Side-chain replacements in an antibody against the hnRNP L-like RRM domain

The surface this antibody covers is a patch of helices and loops, rich in aliphatic side chains and tyrosines, on an RNA recognition motif (RRM) of human heterogeneous nuclear ribonucleoprotein L-like. Every structure and binding effect described here is predicted by computation, not measured.

Target sequence: NKVLLLSIQNPLYPITVDVLYTVCNPVGKVQRIVIFKRNGIQAMVEFESVLCAQKAKAALNGADIYAGCCTLKIEYARP

Starting antibody Fv: VH: EVQLVQSGAEVKKPGSSVKVSCKASGGTYISPGASWVRQAPGQGLEWMGGILLLIDIPNYAQKFQGRVTITADESTSTAYMELSSLRSEDTAVYYCARDRLGYSGLAIWGQGTLVTVSS VL: NFMLTQPHSVSESPGKTVTISCTRSSGSIGSNSVYWYQQRPGSAPTTVIYRNTNRPSGVPDRFSGSIDSSSNSASLTISGLKTEDEADYYCQSYGDSGVYMVFGGGTKLTVL

Co-folded model of the target and the binder:
Amino acid sequence: NKVLLLSIQNPLYPITVDVLYTVCNPVGKVQRIVIFKRNGIQAMVEFESVLCAQKAKAALNGADIYAGCCTLKIEYARP
Amino acid sequence: EVQLVQSGAEVKKPGSSVKVSCKASGGTYISPGASWVRQAPGQGLEWMGGILLLIDIPNYAQKFQGRVTITADESTSTAYMELSSLRSEDTAVYYCARDRLGYSGLAIWGQGTLVTVSS
Amino acid sequence: NFMLTQPHSVSESPGKTVTISCTRSSGSIGSNSVYWYQQRPGSAPTTVIYRNTNRPSGVPDRFSGSIDSSSNSASLTISGLKTEDEADYYCQSYGDSGVYMVFGGGTKLTVL
């Protein structure tokens, strides 16, 4: 699957599409991003390929976007 | 590998200001933030403030609020720290350091800039 | 809004094990991640432990970090001490907002 679900824990600072693109694109080429707010801040990130999504998840899962906050919890989106 | 190269040593008079630069070069990993940490002779590390590079938001330690200004120029990959109203106790080595995405701490440090404040 | 307290100095013989403590004055040590930096004389600090227990690439596995909730402290343990480990060591954590950095006072490690 080339789509990841990102959940942002402890979002002390604004999490925008530009921020998520900047974080994701170097580790896996991004096609599109949709942010939604349901139970906190979440995003669907579609990558160019399954390999791009795999690389991005491996590199970013559990990472803080900013020191001490804004932690990425990443899983594959459901088909 | 990412390297942080700081501007050269400075000698300043009390009451003046100093602006130290920190240029990132090489490497490809994401640095969401940059921090400035100083070290007086024979003393420990003291955090002065930082900047959230992705959203251009600076944050300052309470001790330096009002005297320190931290900025970044994305086009040159350079961060700056300016400290005004210098006193002799501001004599220190000033380090810039950047985090790395996933690390969340200070992953890479500049070589340090000695600022001497003397009358 | 808290302090991190380290012993001023520690010493131990080559080949032995040393532990450097980092005690948080208020609030829980577990509330924010702890980092450890090594600084040799005349040099900039380098990271030896990040996020409590992780080693950056290139840091020997004889360096380890741990958290002890009962004593409200973090520890850096260096086993198989080498003379090149002689340095100042600083712990660091974050304040409540996640922005504010707090450094310990530093520990001078002497390898005799």

Numbering runs sequentially along each chain, not by an antibody scheme. Each variant is made from, and compared with, the best design so far, initially the starting antibody.

Q: What does heavy-chain Ile55 to Trp do?

A: It gives a far poorer predicted binder and is dropped. In CDR-H2, the isoleucine rests against target Tyr13 and Tyr66. With tryptophan, the antibody cannot be placed reliably, perhaps because the large ring does not fit beside those tyrosines.

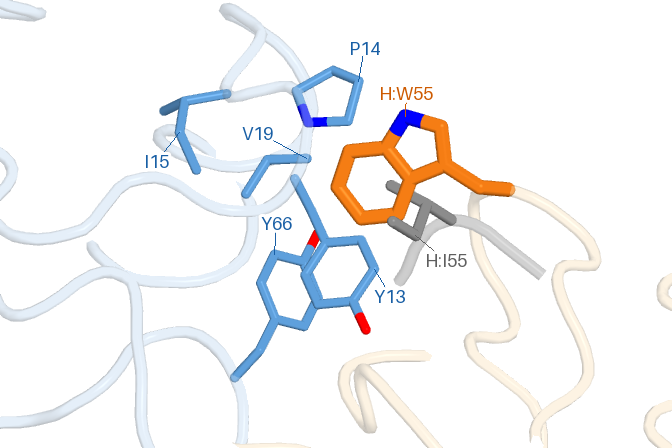
Heavy-chain Ile55 to Trp, with the old side chain gray, the new one orange and target residues, including Tyr13 and Tyr66, blue. These views use one predicted model apiece and draw its polar contacts as dashes; a bond that most other predictions lack is treated as absent in the text.

Q: How do heavy-chain Asn59 to Asp and Leu101 to Pro fare together?

A: The variant is a far poorer predicted binder and is discarded. Asn59 in CDR-H2 grazes target Tyr13, while Leu101 in CDR-H3 lies against target Val23 and Leu60. No dependable arrangement emerges afterward. Proline could cost hydrophobic contact and bend the loop, but the new charge may also matter.

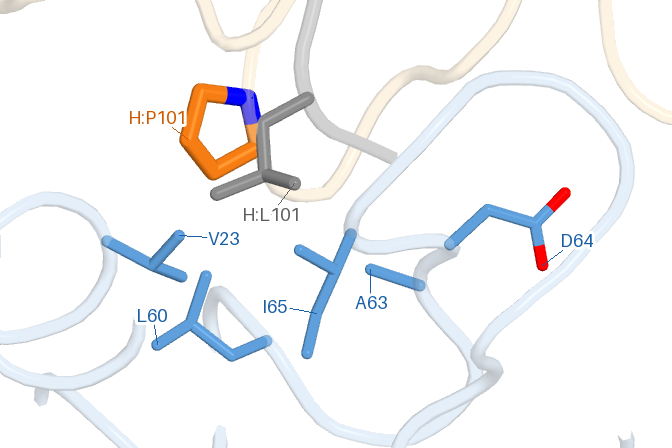
Heavy-chain Leu101 to Pro, near target Val23 and Leu60.

Q: What comes of heavy-chain Pro32 to Ser?

A: Predicted binding is about the same, and proline stays. This CDR-H1 proline sits against target Ile65 and Tyr66. Serine keeps the tyrosine contact and hydrogen-bonds to the backbone of Ile65, apparently an even trade.

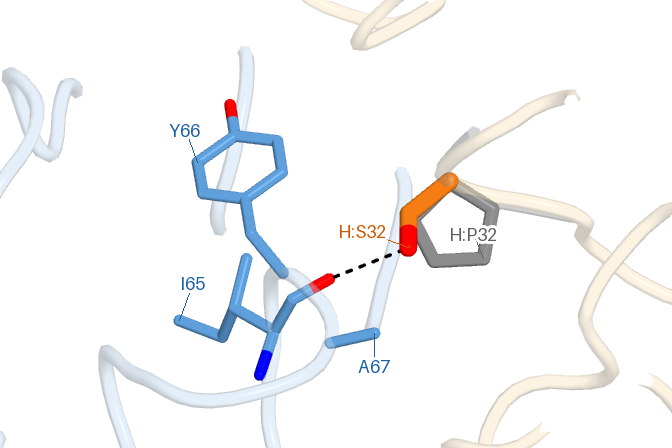
Heavy-chain Pro32 to Ser, beside target Ile65 and Tyr66.

Q: What about heavy-chain Gly102 to Phe with light-chain Gly98 to Leu?

A: This is a poorer predicted binder, so both glycines remain. The CDR-H3 glycine skims target Ala63 and Asp64, and the CDR-L3 glycine skims target Leu12, Ala67 and Gly68. The variant's placement is uncertain. Either position may need glycine's smallness or flexibility.

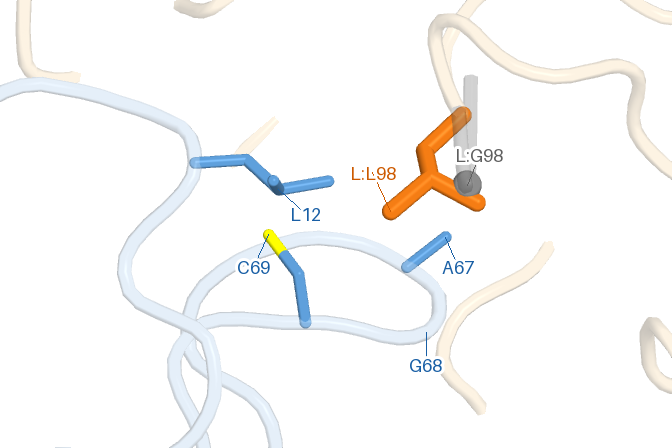
Light-chain Gly98 to Leu, near target Leu12, Ala67 and Gly68.

Q: How does heavy-chain Asp99 to Arg turn out?

A: A far poorer predicted binder results, and it is set aside. The CDR-H3 aspartate lightly touches target Ala67, whereas the arginine variant has no trustworthy placement. A long, positively charged side chain may be ill suited beside that nonpolar residue.

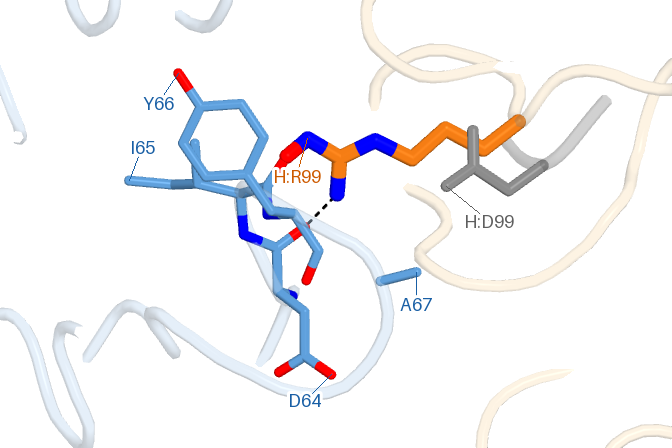
Heavy-chain Asp99 to Arg, with target Asp64 through Ala67.

Q: What happens with heavy-chain Ile57 to Lys plus Ser104 to Thr?

A: The pair makes a comparable predicted binder and is not kept. In CDR-H2, lysine lies against target Tyr13 as isoleucine does, probably through its hydrocarbon stem. In CDR-H3, threonine preserves serine's contact with target Asp64.

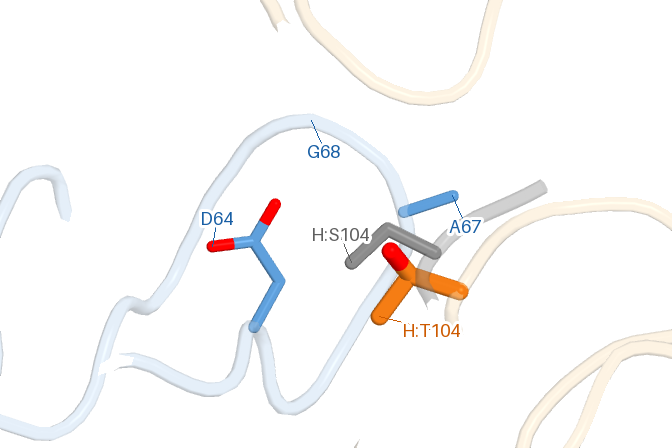
Heavy-chain Ser104 to Thr, near target Asp64, Ala67 and Gly68.

Q: And heavy-chain Ser104 to Asp?

A: It is a poorer predicted binder and is dropped. Serine sits against target Asp64 in this design, and with aspartate the complex is uncertain. Repulsion between like charges is plausible as long as the two positions are close.

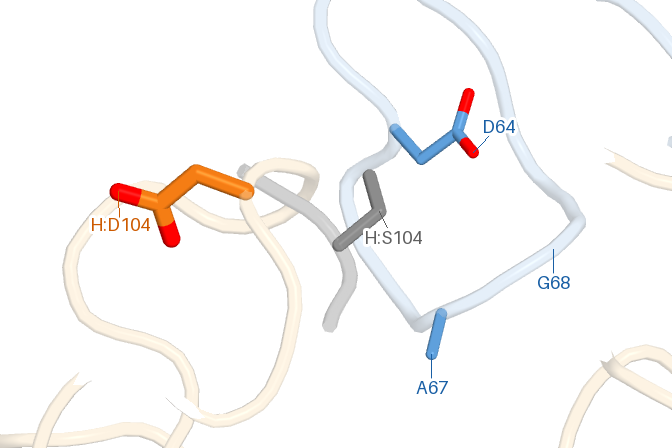
Heavy-chain Ser104 to Asp, laid onto the earlier design's pose near target Asp64.

Q: What is the effect of heavy-chain Ile30 to Phe?

A: The antibody becomes a far poorer predicted binder, so isoleucine stays. This CDR-H1 residue meets target Pro26 on a helix, and the variant cannot be positioned with confidence. The ring may lack room in this particular arrangement.

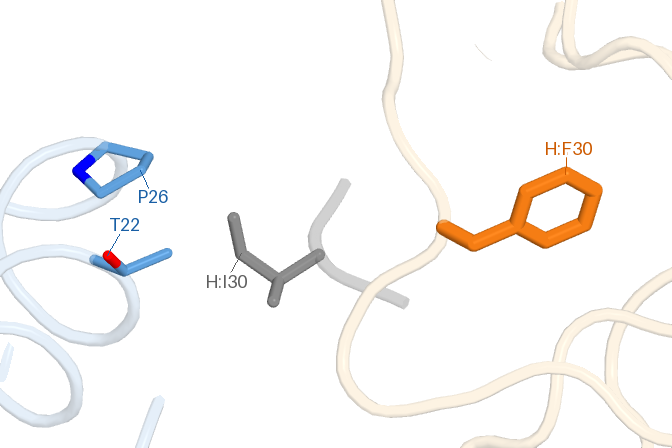
Heavy-chain Ile30 to Phe, laid onto the earlier design's pose near target Thr22 and Pro26.

Q: What does light-chain Ser33 to Lys do?

A: It gives a better predicted binder, now the best design so far. Neither residue at this CDR-L1 position contacts the target steadily, so local contacts do not explain the gain. Elsewhere, light-chain Val99 acquires a backbone-to-backbone hydrogen bond with target Ala67, which suggests an indirect effect.

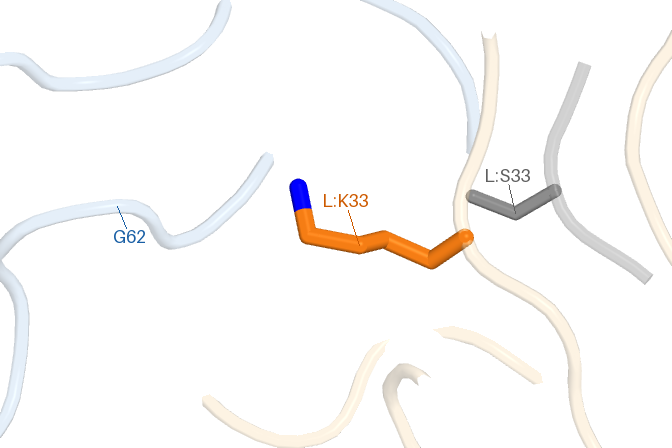
Light-chain Ser33 to Lys, with target Gly62.

Q: How does heavy-chain Leu54 to Gln fare?

A: The variant is a poorer predicted binder and is discarded. The CDR-H2 leucine presses against target Tyr66, while glutamine only brushes target Val19, Thr22 and Tyr66. A polar amide seems a poor match for this largely hydrophobic spot.

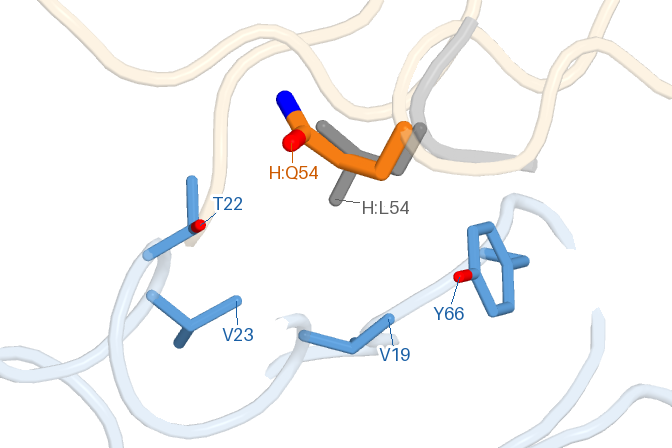
Heavy-chain Leu54 to Gln, among target Val19, Thr22 and Tyr66.

Q: What about heavy-chain Ser104 to Thr on its own?

A: Predicted binding hardly changes, and serine stays. Threonine turns a glancing contact with target Asp64 into a firmer one, and heavy-chain Leu101 reaches target Ile65. However, light-chain Val99 loses its hydrogen bond to target Ala67, so the changes may cancel.

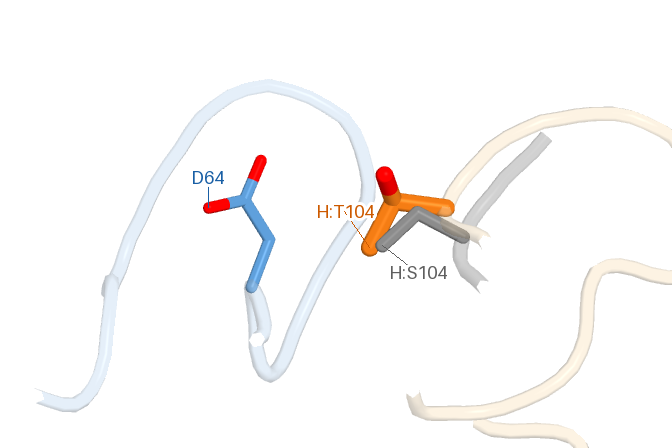
Heavy-chain Ser104 to Thr, beside target Asp64.

Q: What comes of heavy-chain Asp99 to Tyr?

A: This is a better predicted binder and becomes the best design so far. Where aspartate only grazes target Ala67, tyrosine rests on it and hydrogen-bonds to the backbone of target Asp64. An uncharged ring with a hydroxyl can offer both packing and polarity, which may be why it suits a site that arginine does not. Heavy-chain Leu101 also gains contact with target Ala63 and Ile65, and light-chain Lys33 forms a salt bridge with target Asp64.

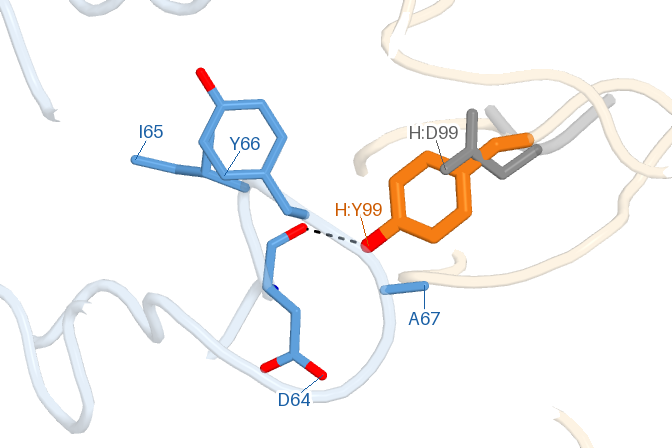
Heavy-chain Asp99 to Tyr, with target Asp64 through Ala67.

Q: How does heavy-chain Ile30 to Phe turn out in this design?

A: It is about as good a predicted binder and is not kept. Isoleucine now only brushes target Thr22, and phenylalanine settles against that residue. The earlier large penalty therefore seems to depend on how the rest of the antibody sits.

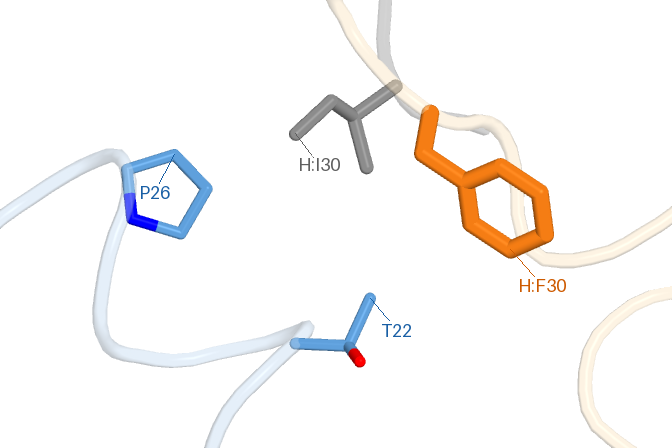
Heavy-chain Ile30 to Phe, near target Thr22 and Pro26.

Q: What happens with heavy-chain Ile57 to Lys alone?

A: Predicted binding stays level, and isoleucine remains. Both side chains lie against target Tyr13, suggesting that a stretch of hydrocarbon suffices and the charge adds little.

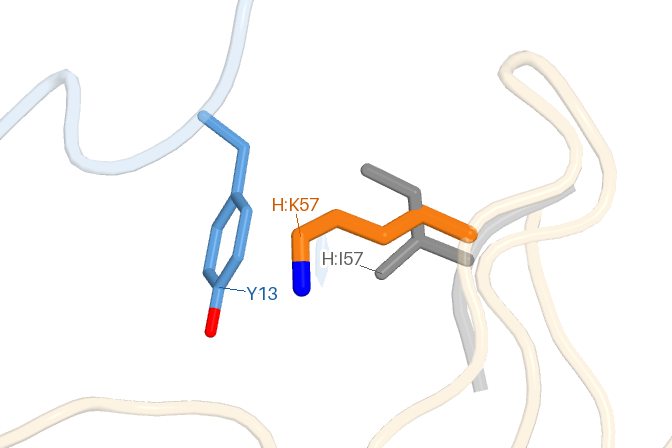
Heavy-chain Ile57 to Lys, beside target Tyr13.

Q: How do heavy-chain Ala107 to Trp and light-chain Arg51 to Trp fare together?

A: They make a better predicted binder, and both are carried forward. In CDR-H3, alanine has no steady target contact, while tryptophan reaches target Ala67. In CDR-L2, arginine's hydrogen bond to the backbone of target Gly62 gives way to tryptophan lying on target Ala63. Broad rings may cover these small alanines well, though neither replacement can be credited alone.

Other heavy-chain contacts shift too. Pro32 meets target Ile65, Tyr99 rests against target Asp64, and Tyr103 gains a backbone-to-backbone hydrogen bond with target Ala59. Meanwhile heavy-chain Leu101 leaves target Ala63 and Ile65, and heavy-chain Ser104 loses a hydrogen bond to the backbone of target Asp64.

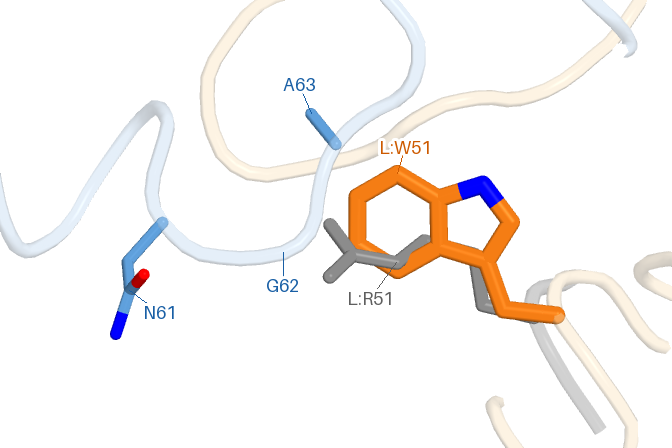
Light-chain Arg51 to Trp, near target Asn61, Gly62 and Ala63.

Q: What does heavy-chain Ser104 to Asp do in this design?

A: It gives a similar predicted binder and is not adopted. Neither residue contacts the target steadily, which may be why the charge is now tolerated. Heavy-chain Tyr99 loses contact with target Tyr66, at no evident cost.

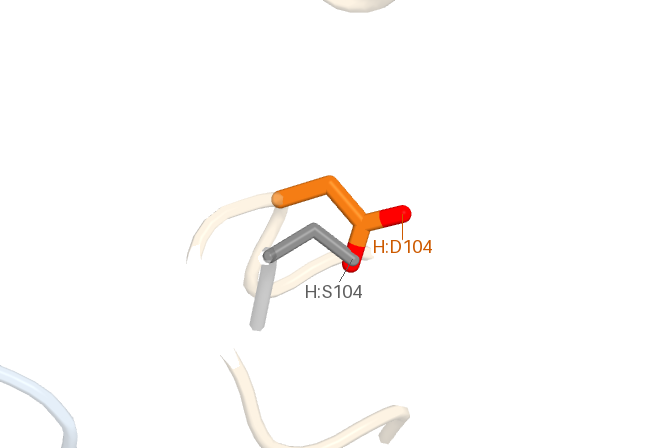
Heavy-chain Ser104 to Asp, with no target residue close enough to be drawn.

Q: Which design is best overall?

A: It combines heavy-chain Asp99 to Tyr and Ala107 to Trp with light-chain Ser33 to Lys and Arg51 to Trp. It is a far better predicted binder than the starting antibody, and its interface is modelled with confidence.

Final sequence: VH: EVQLVQSGAEVKKPGSSVKVSCKASGGTYISPGASWVRQAPGQGLEWMGGILLLIDIPNYAQKFQGRVTITADESTSTAYMELSSLRSEDTAVYYCARYRLGYSGLWIWGQGTLVTVSS VL: NFMLTQPHSVSESPGKTVTISCTRSSGSIGSNKVYWYQQRPGSAPTTVIYWNTNRPSGVPDRFSGSIDSSSNSASLTISGLKTEDEADYYCQSYGDSGVYMVFGGGTKLTVL

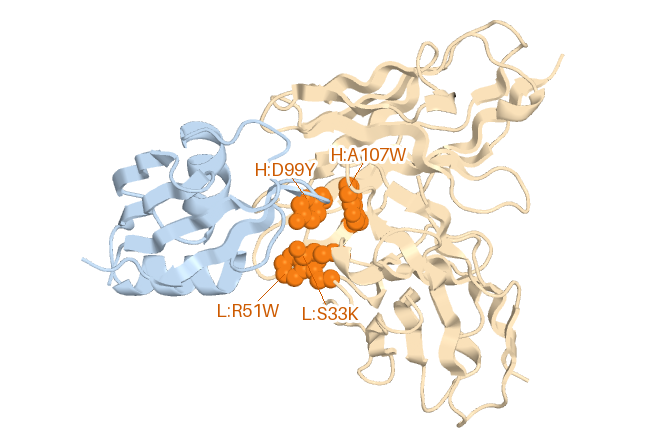
The whole final complex, with the target pale blue, the binder pale orange and side chains that differ from the start as orange spheres.

Q: What does this target want from a binder?

A: The predictions favor aliphatic side chains over its tyrosines and helices. Heavy-chain Leu52, Leu54, Ile55 and Ile57 together cover target Tyr13 and Tyr66, while heavy-chain Ile30 and Leu101 cover target Val23, Pro26 and Leu60. Heavy-chain position 57 also accepts lysine, and position 32 accepts serine.

Along the target loop from Gly62 to Gly68, they favor aromatic rings and well-placed polar groups. Heavy-chain Tyr99 and Trp107 and light-chain Tyr94 gather around target Ala67, and light-chain Trp51 covers target Ala63, although the tryptophans are tested only as a pair. Heavy-chain Tyr99 and Tyr103 hydrogen-bond to the target backbone, and light-chain Lys33 supplies a positive partner for target Asp64.

On the heavy chain, the predictions argue against tryptophan at 55, glutamine at 54, arginine at 99, and aspartate at 59 combined with proline at 101. They also disfavor enlarging heavy-chain Gly102 and light-chain Gly98 together. Heavy-chain Phe30 and Asp104 are harmful in one setting and neutral in another, so a replacement is best judged in the design that will carry it.